Side-chain replacements in a nanobody against a FeoA-like domain

The target was a ferrous iron transporter FeoA-like domain-containing protein from Bacillota.

Target sequence: MRALPLNFLNVGEKGIIDTIVGGKKAAKRLIELGLNKGTQVEIVRNEGGRMIVALRGSKIAIGRGVAQKIMVNTVA

Starting nanobody, numbered sequentially along the chain: QVQLQESGGGLVQAGGSLRLSCAASGGNFSEYVLAWFRQAPGKAREFAAGIRWSDGRTDYEDSVKGRFTISRDNAKNTMYLQMNSLKPEDTAVYYCAAYYTPRYSSGTSPSNLAYWGKGTQVTVSS

Co-folded model of the target and the binder:
Amino acid sequence: MRALPLNFLNVGEKGIIDTIVGGKKAAKRLIELGLNKGTQVEIVRNEGGRMIVALRGSKIAIGRGVAQKIMVNTVA
Amino acid sequence: QVQLQESGGGLVQAGGSLRLSCAASGGNFSEYVLAWFRQAPGKAREFAAGIRWSDGRTDYEDSVKGRFTISRDNAKNTMYLQMNSLKPEDTAVYYCAAYYTPRYSSGTSPSNLAYWGKGTQVTVSS
């Protein structure tokens, strides 16, 4: 699947998690926070080298380097 | 209907440079991220570089940072990839892609509404 890195989305844009690239340990940690395949996220804040994403009624802060490893499909 | 056409691929010696172009048509790209993906022989297609059309924000895969530069020309609806200091491991088919990223959409369905070009071959010889 040729999904887009999450760090390209901006406030008000949504993505559906496709996969997390890189190390398996980092991927497992992100999945445990709710960033698993099929989860919809919406960008709430995107500045200062950090993103805040909303998912399933909660918000998660992630660094932009980590966001580059989270691959998403866009929502229309 | 969005259409994408890559050009500029070819054969180049290691250390050389190429500039790829992706001409985009059939839409207003202000709600799109345009990107270059590449597929080396026997490997999966992977993200190389991208540019958010509305504000010009860019990002790059780690292995190409400092060597590749993505840019755009809004008047021509064309994205460019300047590839410098090319290495044999950069050999791949390079694909242009466009991802629709609307704000505050009411949609909830996953979308693979990425439009793709046919690709252009880049071959870097020793």

All structures and binding effects described here came from computation rather than measurement.

The first step, D59E+Y99F+N112Y, was predicted to strengthen binding and became the baseline. In CDR2, E59 kept the hydrogen bond to target N7 and, being longer than aspartate, reached target R64 to form a salt bridge. In CDR3, F99 lost the hydrogen bond to the target R2 backbone but still lay against L4, while Y112 packed against target R2 and N73. The three contributions could not be separated.

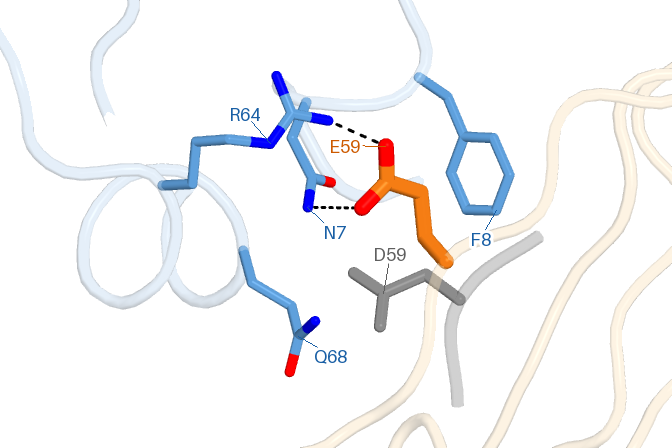
D59E beside target N7, F8, R64 and Q68, with the old side chain gray, the new one orange and target residues blue. Only one of the repeated predictions is pictured each time, with dashes for its possible hydrogen bonds; the text goes by what most predictions agree on, which may be fewer bonds.

With G107I+Y112E in CDR3, the modelled interface deteriorated, and the baseline was kept. G107 had only grazed the target's C-terminus, and isoleucine found no stable partner. E112 gave up the tyrosine's packing on target R2 and N73 without forming a salt bridge in return.

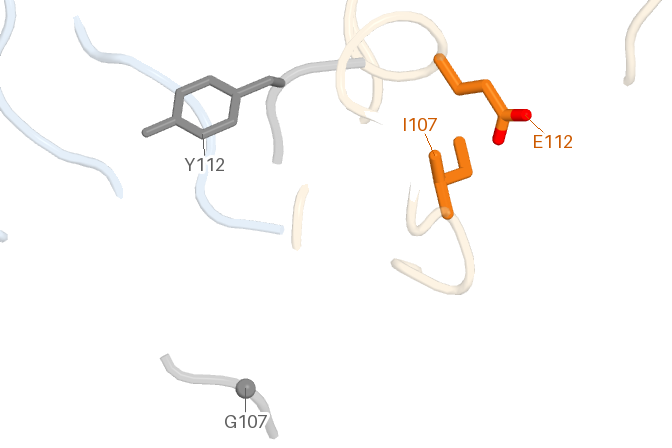
Y112E and G107I, with the old binder laid onto the new pose and no target residue close enough to draw.

R103K+G107A ranked far worse and was discarded. Both CDR3 residues had been marginal, R103 near target E13 and G107 near V75 and A76, yet the variant could not be placed reliably on the target. Such light contacts did not explain the result, although losing glycine may have restricted the loop.

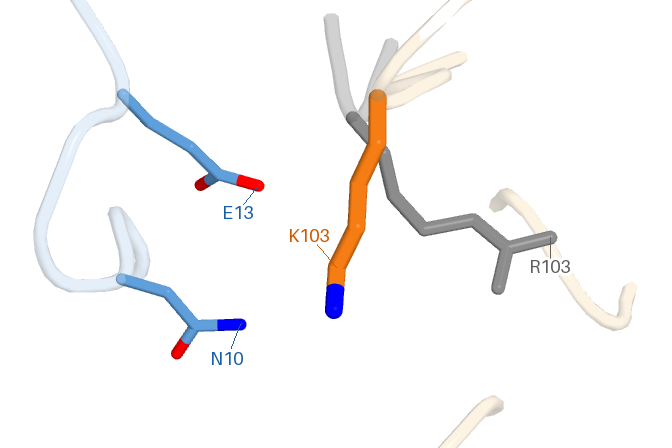
R103K near target N10 and E13.

P102A+Y112V left the ranking essentially unchanged and was not adopted. Position 102 of CDR3 remained at the edge of the interface near target V75. The smaller V112 lost the contacts with target R2 and N73, suggesting that aromatic packing there was dispensable.

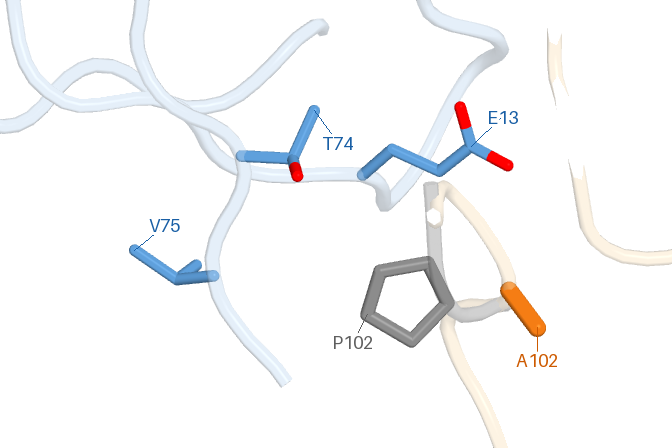
P102A near target E13, T74 and V75.

The modelled interface improved with E59A+P102R+L113H, which became the baseline. A59 gave up the bonds to target N7 and R64 and sat against P5, F8 and Q68. The pose shifted, bringing framework F37 and F47 onto target L4, and F47 onto M71 as well. In CDR3, R102 only brushed target E13, and H113 made no lasting contact. A small residue at 59 may have let the hydrophobic surfaces fit more closely, though it was not tested alone.

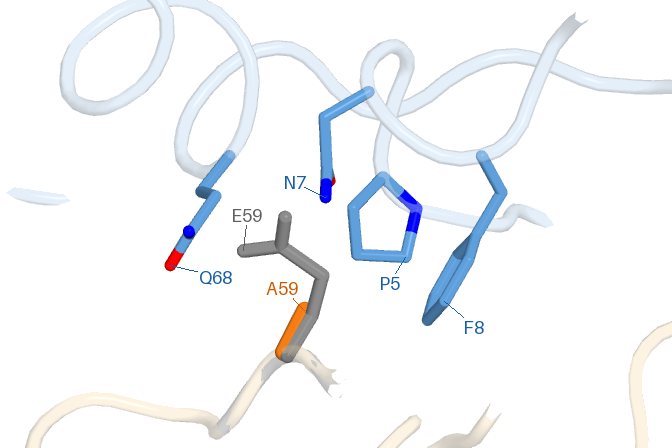
E59A with target P5, N7, F8 and Q68, the old binder laid onto the new pose.

V33M+T101N+Y112N was predicted to weaken binding greatly and was dropped. V33 in CDR1 had rested on target L4 and F8. T101 in CDR3 had packed on target L9 while hydrogen bonding to E13, and Y112 had covered target T74 to A76 since the shift. With all three altered, no dependable pose emerged and no single cause could be assigned.

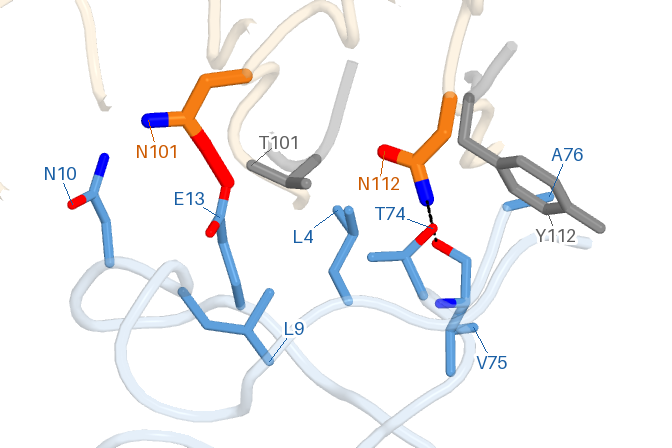
Y112N and T101N with target L4, L9, N10, E13 and T74 to A76.

T101R+Y112S ranked much worse, so the baseline stood. R101 formed a salt bridge with target E13 but no longer packed on L9, and S112 lost contact. Meanwhile binder R52 lost its own bridge to E13, and both R52 and R57 lost their hydrogen bonds to the target F8 backbone. The new arginine appeared to compete with an existing partner for the same carboxylate.

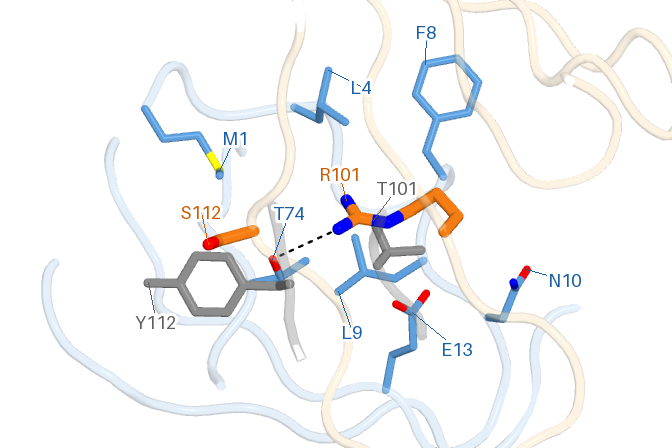
T101R and Y112S with target residues including F8, L9, E13 and T74.

The next step, Y32L+S109G, was predicted to strengthen binding and was carried forward. Neither position, in CDR1 and CDR3 respectively, touched the target steadily before or after. Binder R57 gained packing on target F8, and R102 on E13, so the benefit was presumably indirect, perhaps through loop conformation.

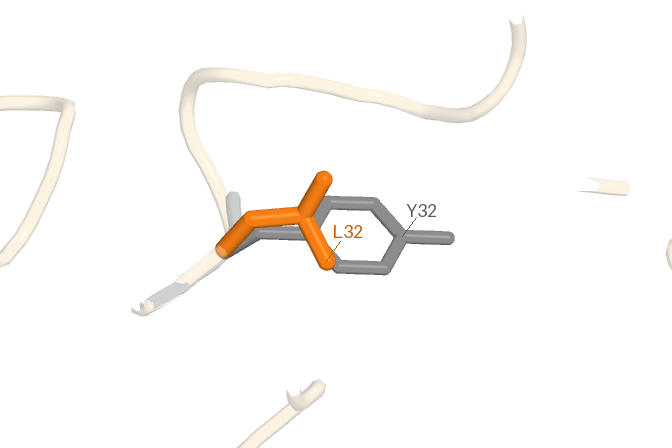
Y32L, with no target residue close enough to draw.

W53V+R57Y in CDR2 ranked about level with the baseline and was set aside. Position 53 stayed clear of the target. R57 had hydrogen bonded to target N10 and the backbone of N7 and F8, whereas Y57 bonded to N7 and packed on F8 and R64. The pose moved and binder F47 left target L4 and M71, so gains and losses may have cancelled.

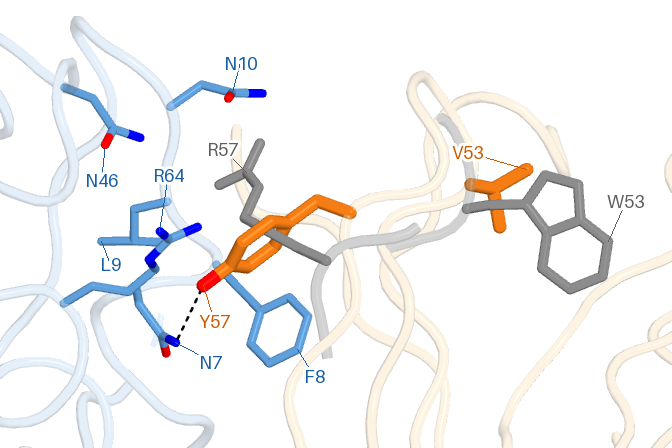
R57Y and W53V with target N7 to N10, N46 and R64.

Under F99N+T101S the modelled interface deteriorated sharply, and the pair was rejected. The replacements removed the ring lying on target R2 and L4 and the methyl group of the threonine beside target L9. No reliable pose remained. Since serine retains a hydroxyl, lost nonpolar surface was a plausible cause.

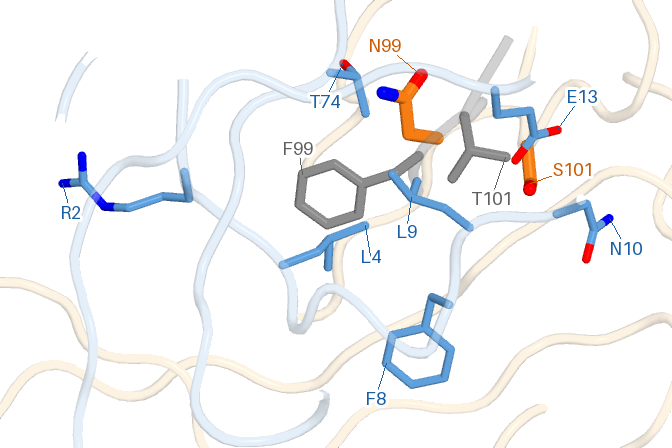
T101S and F99N laid onto the earlier design's pose, with target residues including R2, L4, L9 and E13.

G50L+F99Y+Y112I also ranked far worse and was not kept. G50 in CDR2 had lain just within reach of target F8, where leucine might have been crowded. The other replacements altered the contacts with target R2 and L4 and with the C-terminus, and the variant's placement was too uncertain to distinguish these effects.

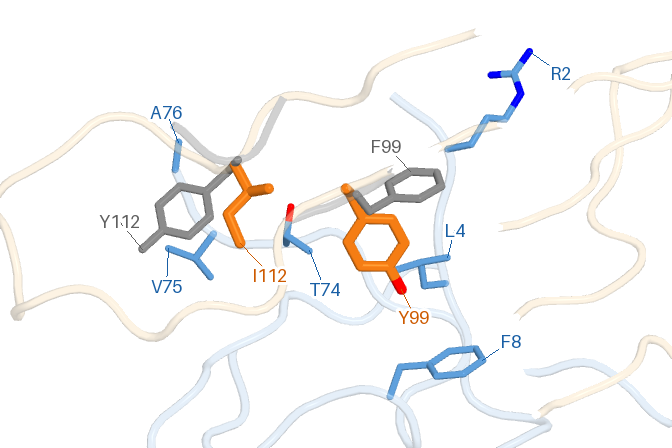
Y112I and F99Y laid onto the earlier design's pose, with target R2, L4, F8 and T74 to A76.

R57Y+A59D was predicted to weaken binding, leaving the baseline in place. Y57 hydrogen bonded to target N7 and R64, while D59 bonded to N7 and Q68 and formed a salt bridge with R64. However, the pose shifted and binder F47 again lost target L4 and M71. The added polar bonds apparently did not make up for the disturbed fit.

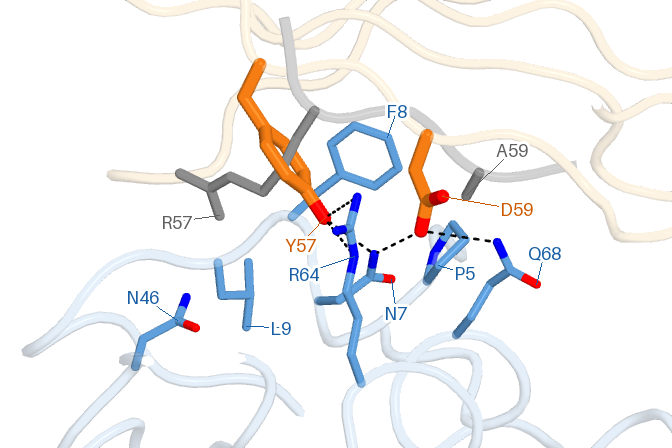
R57Y and A59D with target residues including N7, F8, R64 and Q68.

For A59D+T101V, the modelled interface deteriorated greatly, and neither replacement was retained. D59 made the same polar contacts, with the same loss of F47 packing. V101 still touched target L9 but, lacking a hydroxyl, could not hydrogen bond to E13. The larger decline than in the preceding step suggested that this hydroxyl mattered.

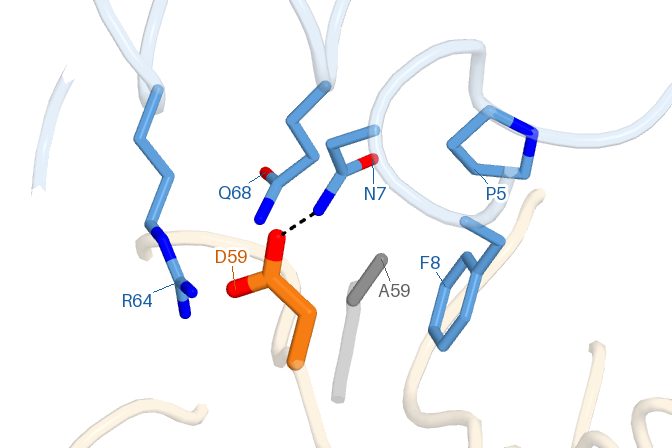
A59D with target P5, N7, F8, R64 and Q68.

G50Y+Y112R ranked much worse and was abandoned, having yielded no trustworthy pose. It put a large ring where glycine had bordered target F8, and a charged chain where tyrosine had covered target T74 to A76. As with G50L, crowding at position 50 was a possible explanation.

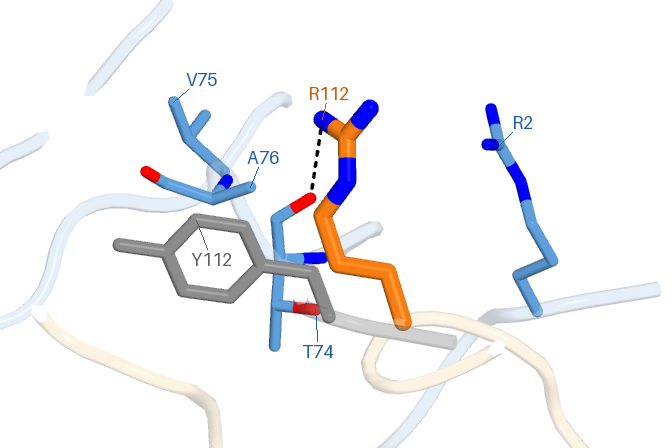
Y112R with target R2, T74, V75 and A76.

F99Y+Y112N was predicted to strengthen binding and became the baseline, restoring both starting residues. Y99 regained the hydrogen bond to the target R2 backbone and packed on M1 and L4, while N112 relinquished the target's C-terminus. The hydroxyl may have been worth more than the ring at 112. Both replacements had appeared in much poorer variants, which cast suspicion on their companions there.

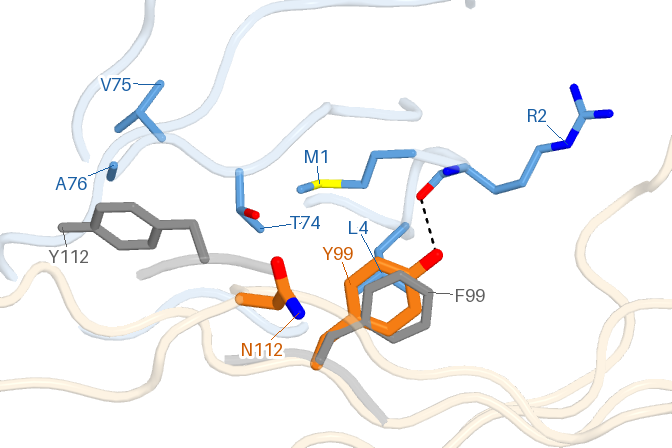
F99Y and Y112N with target M1, R2, L4 and T74 to A76.

With G50S+Y100F+H113G, the modelled interface deteriorated severely, and the baseline was retained. In CDR3, Y100 had only skimmed target T74, while H113 had come to rest on A76. No credible pose was found, so the lost histidine contact could not be weighed against adding even a small side chain at 50, near target F8.

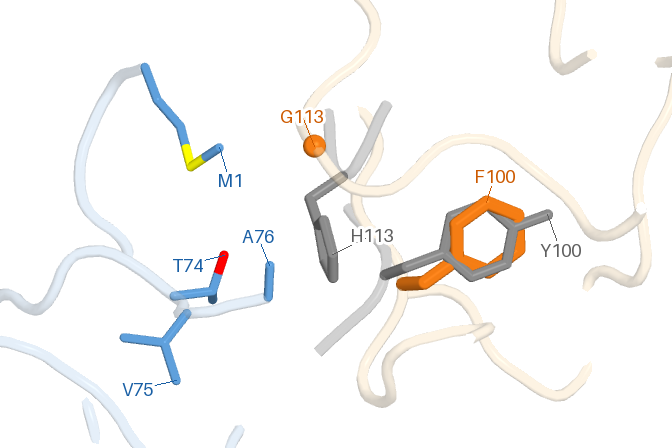
H113G and Y100F laid onto the earlier design's pose, with target M1 and T74 to A76.

Y100F+R102E+R103S ranked far worse and was rejected, again without a reliable pose. R103 had packed on target A76 and hydrogen bonded to its backbone, a reach serine would lack. E102 would also have placed a negative charge near target E13. Either could have contributed, as could Y100F.

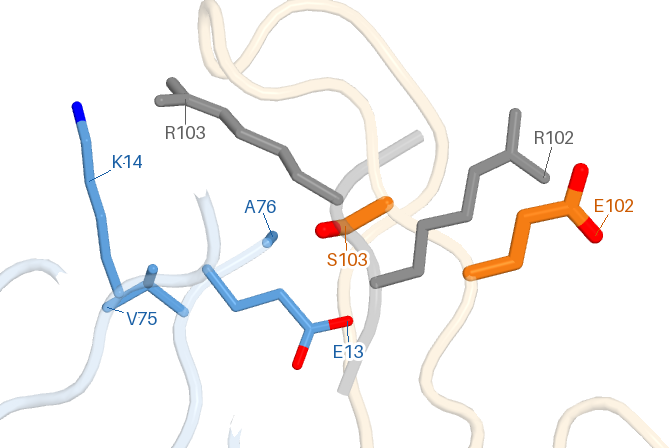
R103S and R102E laid onto the earlier design's pose, with target E13, K14, V75 and A76.

The best design was therefore the baseline reached with F99Y+Y112N. It differed from the start by Y32L+D59A+P102R+S109G+L113H, ranked far better, and had a confidently predicted interface.

Final sequence: QVQLQESGGGLVQAGGSLRLSCAASGGNFSELVLAWFRQAPGKAREFAAGIRWSDGRTAYEDSVKGRFTISRDNAKNTMYLQMNSLKPEDTAVYYCAAYYTRRYSSGTGPSNHAYWGKGTQVTVSS

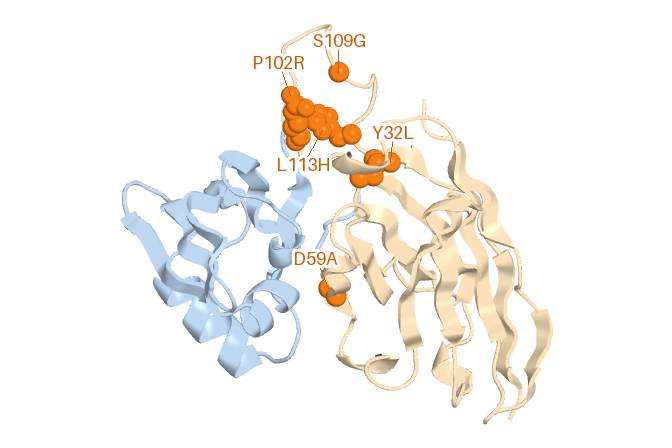
The whole final complex, with the target pale blue, the binder pale orange and side chains that differ from the start as orange spheres.

Overall, the predictions favored close hydrophobic coverage of target L4, P5, F8 and M71, supplied by binder V33, F37, F47 and a small A59, with Y99 combining packing and a hydrogen bond to the target R2 backbone. Around this patch, binder R52 and R57 bonded to exposed target backbone at N7 and F8, R52 paired with target E13, and binder D62 paired with target K69. Binder R103 and H113 met the target's terminal A76, while position 112 needed no contact. Position 101 appeared to want threonine, which offered both nonpolar surface for target L9 and a hydroxyl for E13.

The predictions argued against any side chain at binder position 50, against replacing T101 or R103, and against restoring an acid at 59 for the sake of a salt bridge to target R64. Because every step combined replacements, these preferences remained inferences from recurring patterns.